Biochemist: Which surface of the target, a DUF1059 domain-containing protein, does this nanobody cover?

The target: MKTFTCKEIMNGEGGCDEAFEAETAMDIAKQSATHFMNSTDEAHKPMREMMASSPSEEEQKKWWDWFNSEWDKKEEV

The starting nanobody: QLQLVESGGGLVQAGGSMRLSCAASRNIADYIMGWHRQAPGKQRELVAKILDTATHYADSVKGRFTISRDNTKNTVYLQMNSLKVEDTAVYYCAAFDFSDFEQYWGQGTQVTVSS

The predicted pose of the binder on its target:
């Protein structure tokens, strides 16, 4: 079980203090995606827009590689 | 392997309505499901997507199109109202799979709006 906050997932680009807990990086990504799609404010706009567009496969892989690296560093709770 | 099959396209008069369906080969509850379209000579663009109950629409279709899903039938719908000639395109069903972080596409269905 590892915990990430919205701010950590947005890597300094905004976000909030909402926390997500999961046993896998995939489940954190799913929880965060739901959180961003339900948002309407300016603090979440960068991620909301990234998810609303059709990002290149290269951009998706880059983000996913980054997030898996952060997952591997995170301590278990 | 996930397969997506679109249906419901065809010819429709401007101002008319049409409903597209996308049947998935397995449960779709955990996917971001969506519709994209590509007009001749243009890039494919997002039309709408849905994750759980959260939805997003392109500005060009807000208020006219509605995305919905029926998880018991593994099917996603796009209700298109007040159709315009500029809505003419091939419409593609898409599914984003969090398990491999990949997007999957259907073969597309043609929608032609005549004036």
């Amino acid at each position: 079980m590892k915990t990430f906050t919205c701010k950590e997932i947005m890597n300094g680009e905004g976000g909030c203090d909402e926390a997500f807990e999961a046993e896998t990086a995939m489940d954190i990504a799913k929880q965060s995606a739901t959180h961003f799609m339900n948002s309407t404010d300016e603090a979440h706009k960068p991620m909301r827009e990234m998810m609303a567009s059709s990002p290149s496969e290269e951009e998706q892989k880059k983000w996913w590689d980054w997030f898996n690296s952060e997952w591997d560093k995170k301590e278990e709770v | 392997q996930l397969q997506l099959v679109e249906s419901g396209g065809g010819l429709v008069q401007a101002g008319g309505s049409m409903r597209l369906s996308c049947a998935a080969s397995r449960n779709i509850a955990d996917y971001i499901m969506g519709w994209h379209r590509q007009a001749p000579g243009k890039q494919r663009e997002l039309v709408a997507k849905i994750l759980d109950t959260a939805t997003h629409y392109a500005d060009s279709v807000k208020g006219r199109f509605t995305i919905s899903r029926d998880n018991t039938k593994n099917t996603v719908y796009l209700q298109m109202n007040s159709l315009k000639v500029e809505d003419t395109a091939v419409y593609y069903c898409a599914a984003f799979d969090f398990s491999d972080f990949e997007q999957y596409w259907g073969q597309g269905t043609q929608v032609t709006v005549s004036s």

Structural biologist: A mostly helical patch, taking in the target's Met26 to Met37 stretch, Met51 and Ala52, and Gln60, Trp63 and Trp64. Numbering runs sequentially along each chain, with no antibody scheme. Every structure and outcome we discuss is a computed prediction, not a measurement.

Biochemist: Start with Thr53Ser in the binder's CDR2, where the threonine has no stable contact with the target.

Structural biologist: The mutant is about level by the score, so we keep the starting design. Serine finds no lasting partner either, and the lost methyl group seems to matter little.

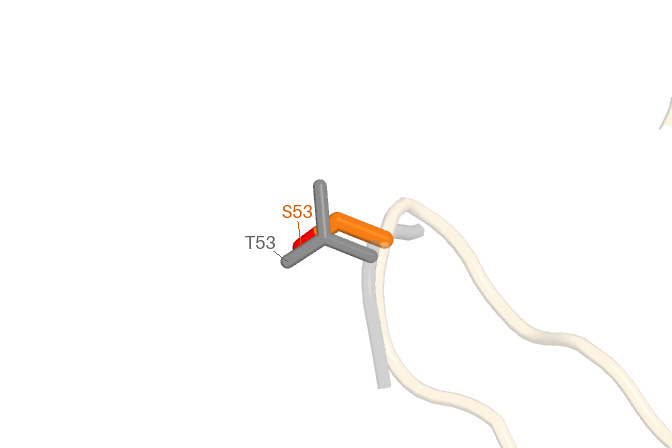
Thr53Ser, with the old side chain gray and the new one orange; target residues, blue in close-ups, are too distant to appear here. Only one of the repeated predictions is pictured each time, with dashes for its possible hydrogen bonds; only those that persist from model to model count as bonds in the text.

Biochemist: In CDR3, Phe98 rests against the target's Met26, Ala29, Lys30 and Ala33. What does Phe98Tyr do?

Structural biologist: It is inferior by the score, and the binder can't be placed reliably. That patch is largely nonpolar, so burying a hydroxyl there is probably costly.

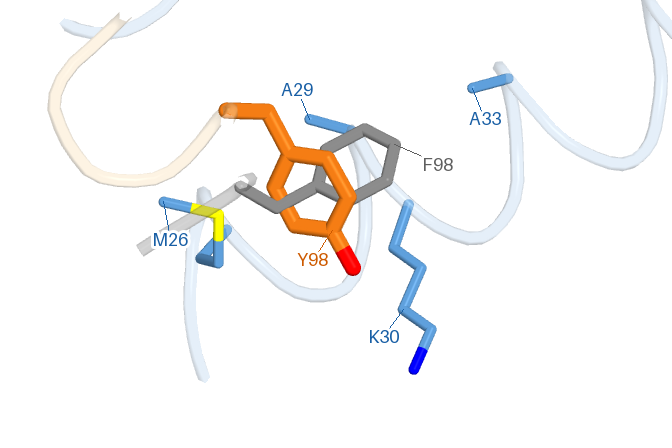
Phe98Tyr beside target Met26, Ala29, Lys30 and Ala33.

Biochemist: And Thr55Asn? That CDR2 threonine only grazes target Met37.

Structural biologist: The score is essentially unchanged, and the edit isn't kept. Asparagine also just brushes Met37, so one small polar residue apparently serves as well as the other.

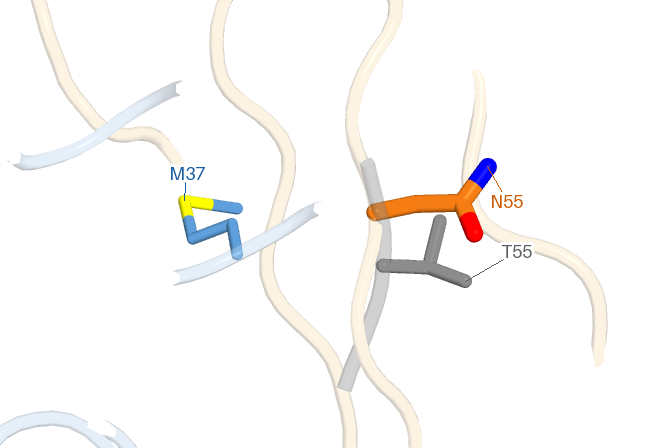
Thr55Asn near target Met37.

Biochemist: Phe101 in CDR3 lies against the target's Gln60, Trp63 and Trp64. How about Phe101Tyr?

Structural biologist: By the score it is inferior to the start. No dependable pose emerges, but I suspect the tryptophans leave the added hydroxyl short of room or of a hydrogen-bond partner.

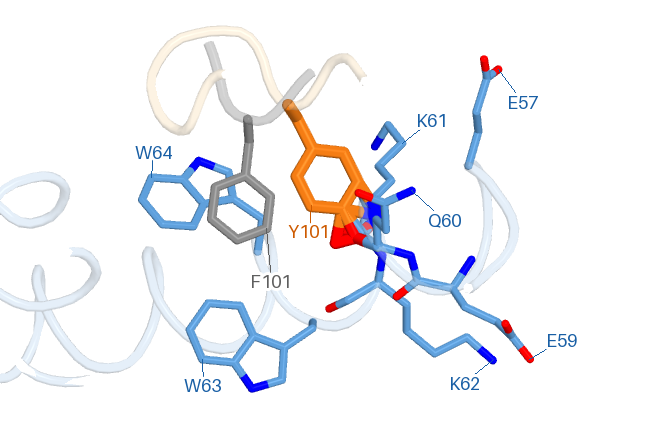
Phe101Tyr among target residues including Gln60, Trp63 and Trp64.

Biochemist: What about Ile50Leu in CDR2, where the isoleucine hardly reaches target Met37?

Structural biologist: Roughly a tie, so the start remains the best design so far. Leucine makes the same marginal contact, and moving the branch point likely changes little that the target sees.

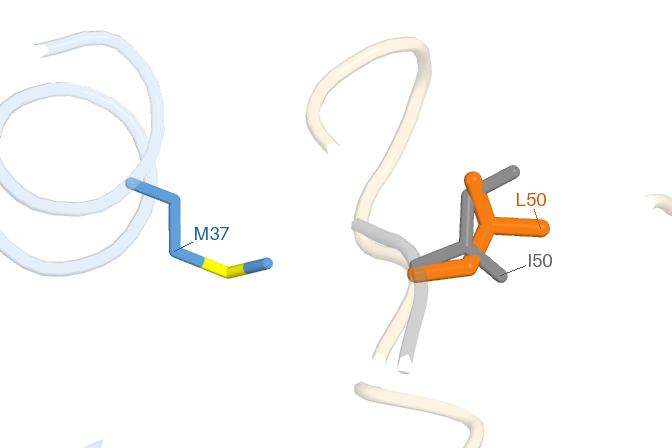
Ile50Leu near target Met37.

Biochemist: Ala54 in CDR2 sits against that same methionine. How does Ala54Arg fare?

Structural biologist: This mutant is far inferior by the score, with no trustworthy placement on the target. A long, charged side chain probably can't fit where a methyl group meets Met37.

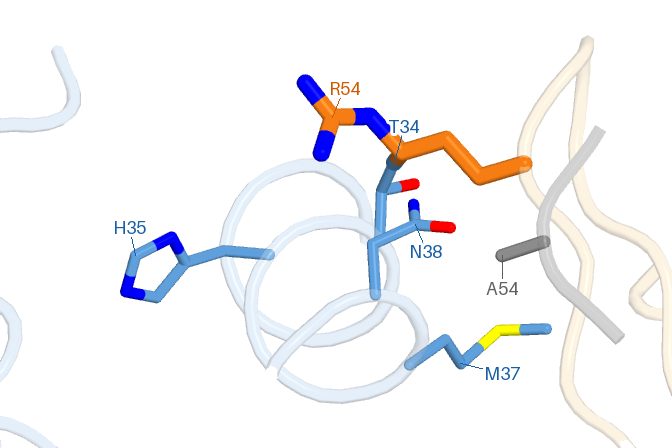
Ala54Arg with target Thr34, His35, Met37 and Asn38.

Biochemist: The binder's Leu51, also in CDR2, covers target Ala33, Thr34 and Met37. What happens with Leu51Val?

Structural biologist: It comes out inferior by the score, and its position on the target is uncertain. Valine is shorter and branches nearer the backbone, so it may not reach across that helix face.

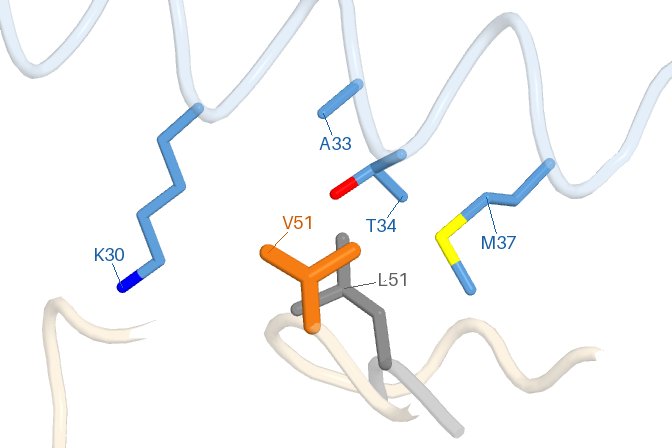
Leu51Val beside target Lys30, Ala33, Thr34 and Met37.

Biochemist: And Leu51Gln, replacing the same leucine over the same residues?

Structural biologist: That is also inferior to the start by the score, without a convincing pose. Glutamine has the length, but its polar amide presumably suits the alanine and methionine surface poorly.

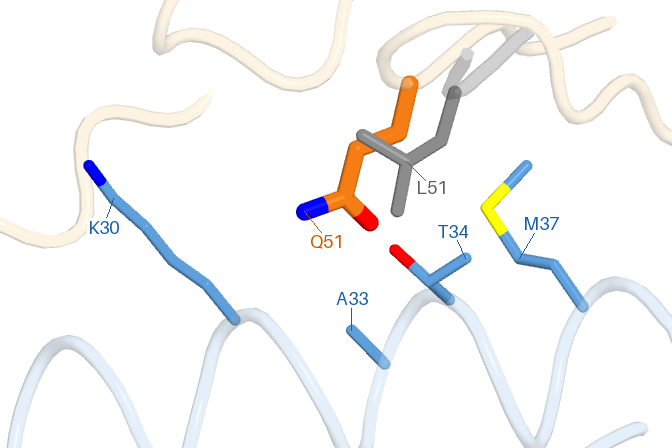
Leu51Gln beside target Lys30, Ala33, Thr34 and Met37.

Biochemist: Back to the binder's Ala54, on target Met37. What does Ala54Gly give?

Structural biologist: A mutant that is inferior by the score and has no well-defined placement. Glycine removes the methyl contact and may loosen the loop. Taken with arginine, it suggests this spot needs a side chain, but a small one.

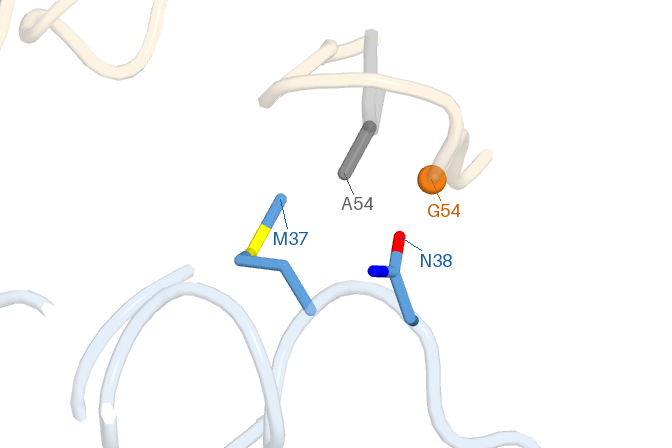
Ala54Gly with target Met37 and Asn38.

Biochemist: What about Leu51Tyr, again at the leucine facing target Ala33, Thr34 and Met37?

Structural biologist: It is superior by the score and becomes the best design so far. Tyrosine keeps those contacts and reaches target Lys30 too, while the binder's neighbouring Asp52 now touches target Thr34 and hydrogen-bonds to it. The broad ring probably covers the helix more fully and settles the loop against it.

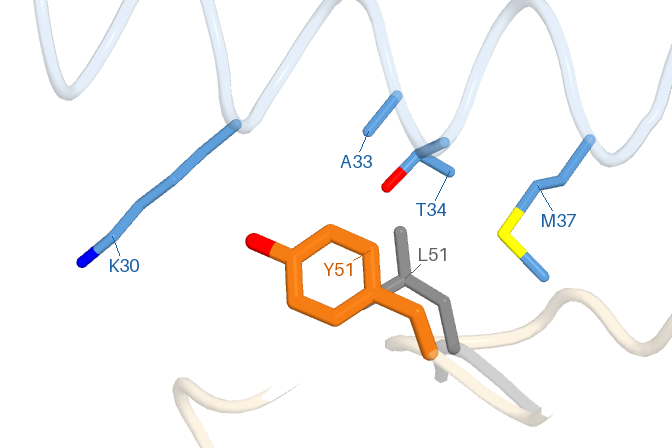
Leu51Tyr beside target Lys30, Ala33, Thr34 and Met37.

Biochemist: With Tyr51 carried forward, take Gln103Asp in CDR3. The glutamine makes no consistent target contact.

Structural biologist: By the score this mutant is superior, so the edit stays. Asp103 hydrogen-bonds to target Gln60, which also gains a contact with the binder's Phe96 and a hydrogen bond from the backbone of Phe101. Binder Glu102 meets target Lys61 as well. The short carboxylate side chain, a good acceptor for a glutamine amide, may help seat the whole loop.

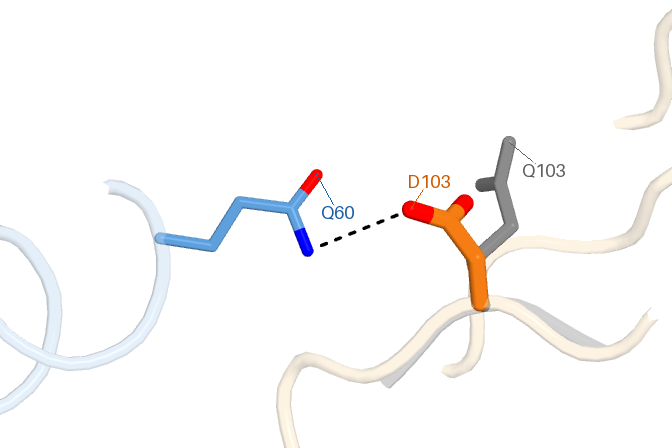
Gln103Asp with target Gln60.

Biochemist: On that background, what does Tyr51Arg do? The tyrosine lies over target Lys30, Ala33, Thr34 and Met37.

Structural biologist: It is far inferior by the score, and no reliable complex is predicted. Arginine is large too, but it trades the aromatic ring for a flexible chain and a positive charge, probably unwelcome near Lys30.

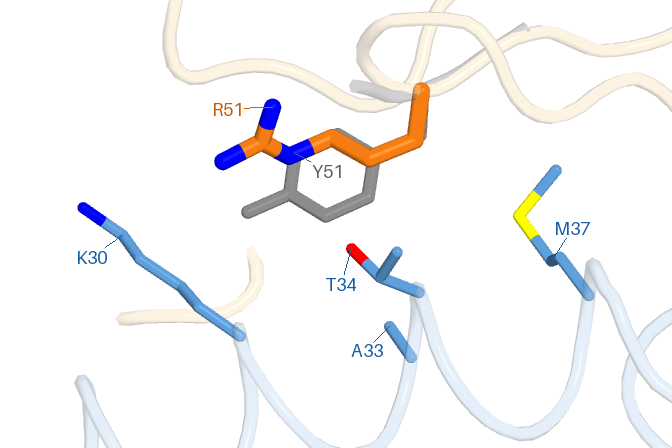
Tyr51Arg laid onto the earlier design's pose, with target Lys30, Ala33, Thr34 and Met37.

Biochemist: The binder's Asp52 touches and hydrogen-bonds to target Thr34. How about Asp52Asn?

Structural biologist: The mutant is inferior by a wide margin on the score, its pose unresolved. The two side chains are nearly the same size, which points to the carboxylate itself, perhaps as the stronger acceptor for the threonine hydroxyl.

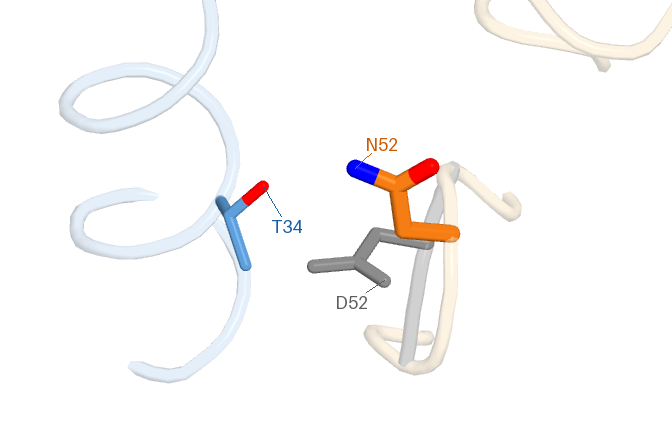
Asp52Asn with target Thr34.

Biochemist: And Tyr51Glu, at the binder ring spanning target Lys30 to Met37?

Structural biologist: Far inferior by the score, with no credible placement. Glutamate might in principle pair with Lys30, but it offers little to Ala33 and Met37. Since both charges fare badly, broad uncharged contact seems to be what counts.

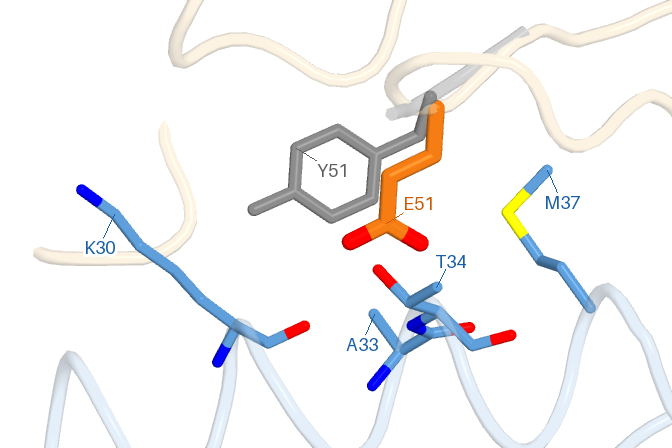
Tyr51Glu laid onto the earlier design's pose, with target Lys30, Ala33, Thr34 and Met37.

Biochemist: Lys49 in CDR2 hydrogen-bonds to the backbone of the target's Met51. What comes of Lys49Tyr?

Structural biologist: The score puts it far below the best design so far, and the predictions settle on no firm pose. Lysine's slender, flexible chain can bring an amine to a backbone carbonyl, a geometry that a rigid ring probably can't reproduce.

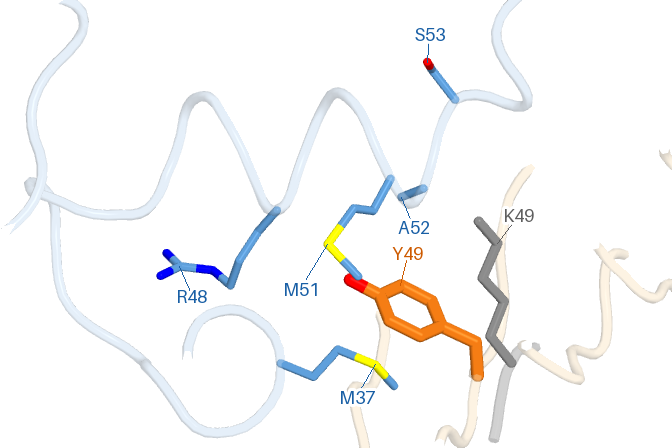
Lys49Tyr with target Met37, Arg48, Met51, Ala52 and Ser53.

Biochemist: What about Phe98Arg, at the CDR3 ring on target Met26, Ala29, Lys30 and Ala33?

Structural biologist: That mutant is greatly inferior by the score and can't be positioned with confidence. It would put a positive charge on a nonpolar patch beside a lysine. As with tyrosine here, added polarity is the likely trouble.

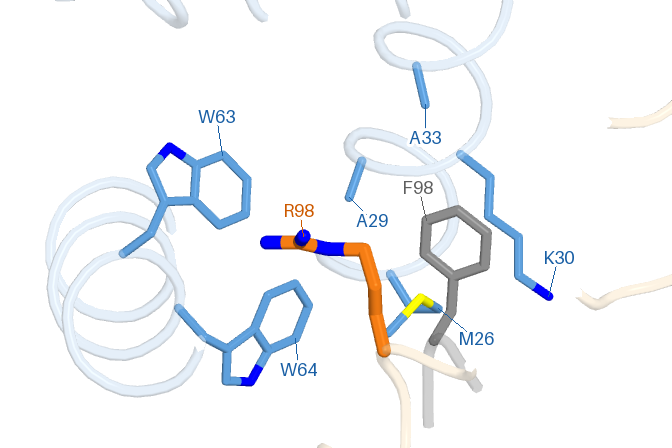
Phe98Arg with target Met26, Ala29, Lys30, Ala33, Trp63 and Trp64.

Biochemist: How does Thr55Phe fare, at the CDR2 threonine that skims target Met37?

Structural biologist: It is superior by the score and is carried forward with Tyr51 and Asp103. Phenylalanine still only skims Met37, and a hydrogen bond between the backbone of binder Asp100 and target Lys61 is lost. The contacts don't explain this gain.

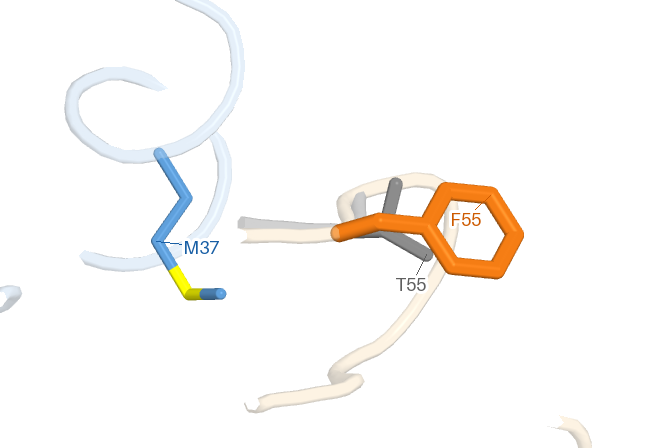
Thr55Phe near target Met37.

Biochemist: From there, take Asp52Tyr, at the binder aspartate that hydrogen-bonds to target Thr34.

Structural biologist: By the score it is far inferior, and it lacks a dependable pose. The ring removes the carboxylate and may crowd the helix. Together with asparagine, it argues for a small, negatively charged acceptor here.

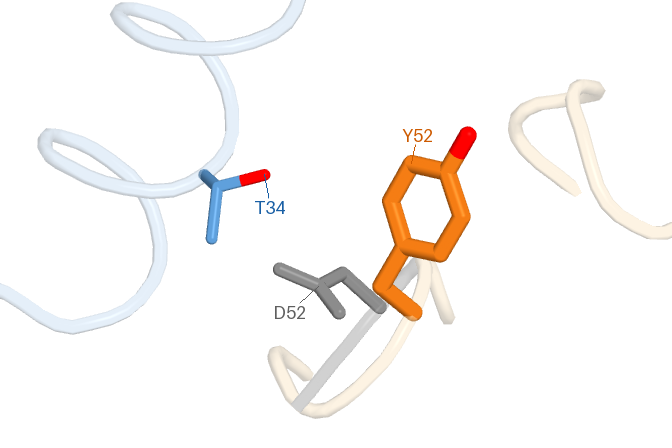
Asp52Tyr with target Thr34.

Biochemist: And Phe101Ile? The binder's Phe101 now contacts target Ala29, Gln60, Trp63 and Trp64, and its backbone hydrogen-bonds to Gln60.

Structural biologist: The mutant is far inferior by the score, with no clear placement. Isoleucine is hydrophobic but smaller and branched, and probably can't match a flat ring against the tryptophans. Given the tyrosine result, the site appears to prefer a plain phenyl ring.

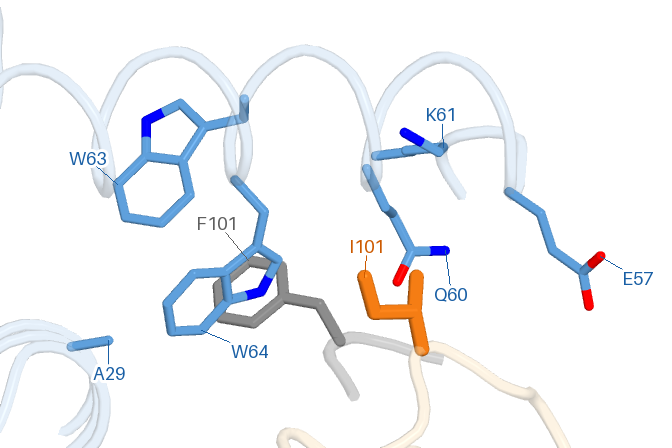
Phe101Ile with target Ala29, Glu57, Gln60, Lys61, Trp63 and Trp64.

Biochemist: Which design is best overall?

Structural biologist: Leu51Tyr/Thr55Phe/Gln103Asp, which is far superior to the start by the score. Its interface is predicted with moderate confidence.

Its sequence: QLQLVESGGGLVQAGGSMRLSCAASRNIADYIMGWHRQAPGKQRELVAKIYDTAFHYADSVKGRFTISRDNTKNTVYLQMNSLKVEDTAVYYCAAFDFSDFEDYWGQGTQVTVSS

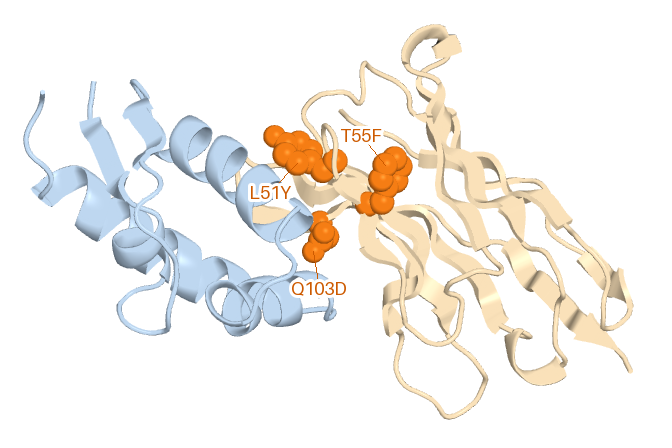
The whole final complex, with the target pale blue, the binder pale orange and the side chains that differ from the start as orange spheres.

Biochemist: So what does this target want from a binder?

Structural biologist: The predictions favor aromatic rings on its helices. That means phenylalanine at binder position 98 over target Met26, Ala29, Lys30 and Ala33, and another at 101 against Ala29, Gln60, Trp63 and Trp64. Tyrosine at binder position 51 covers target Ala33, Thr34 and Met37, though its Lys30 contact doesn't persist in the final model. Nearby, binder position 54 suits a small alanine against Met37.

Around those, they favor well-placed hydrogen bonds: binder Lys49 to the backbone of target Met51, Asp52 to target Thr34, and Asp103 to target Gln60. The final model also has a salt bridge from binder Asp30 to target Lys30, and binder Leu46 and His56 against target Ala52, but no mutant tests these. Phenylalanine is preferred at binder position 55 for no evident reason, while conservative edits at 50 and 53 make little difference to the starting design.

Biochemist: And what should a designer avoid?

Structural biologist: On the binder, the predictions disfavor charge at 51, and valine or glutamine there too; arginine at 98; an extra hydroxyl on either CDR3 ring at 98 or 101; and isoleucine at 101. They also argue against a bulky or missing side chain at 54, and against giving up the Lys49 amine or the Asp52 carboxylate, even when aspartate is swapped for something as similar as asparagine.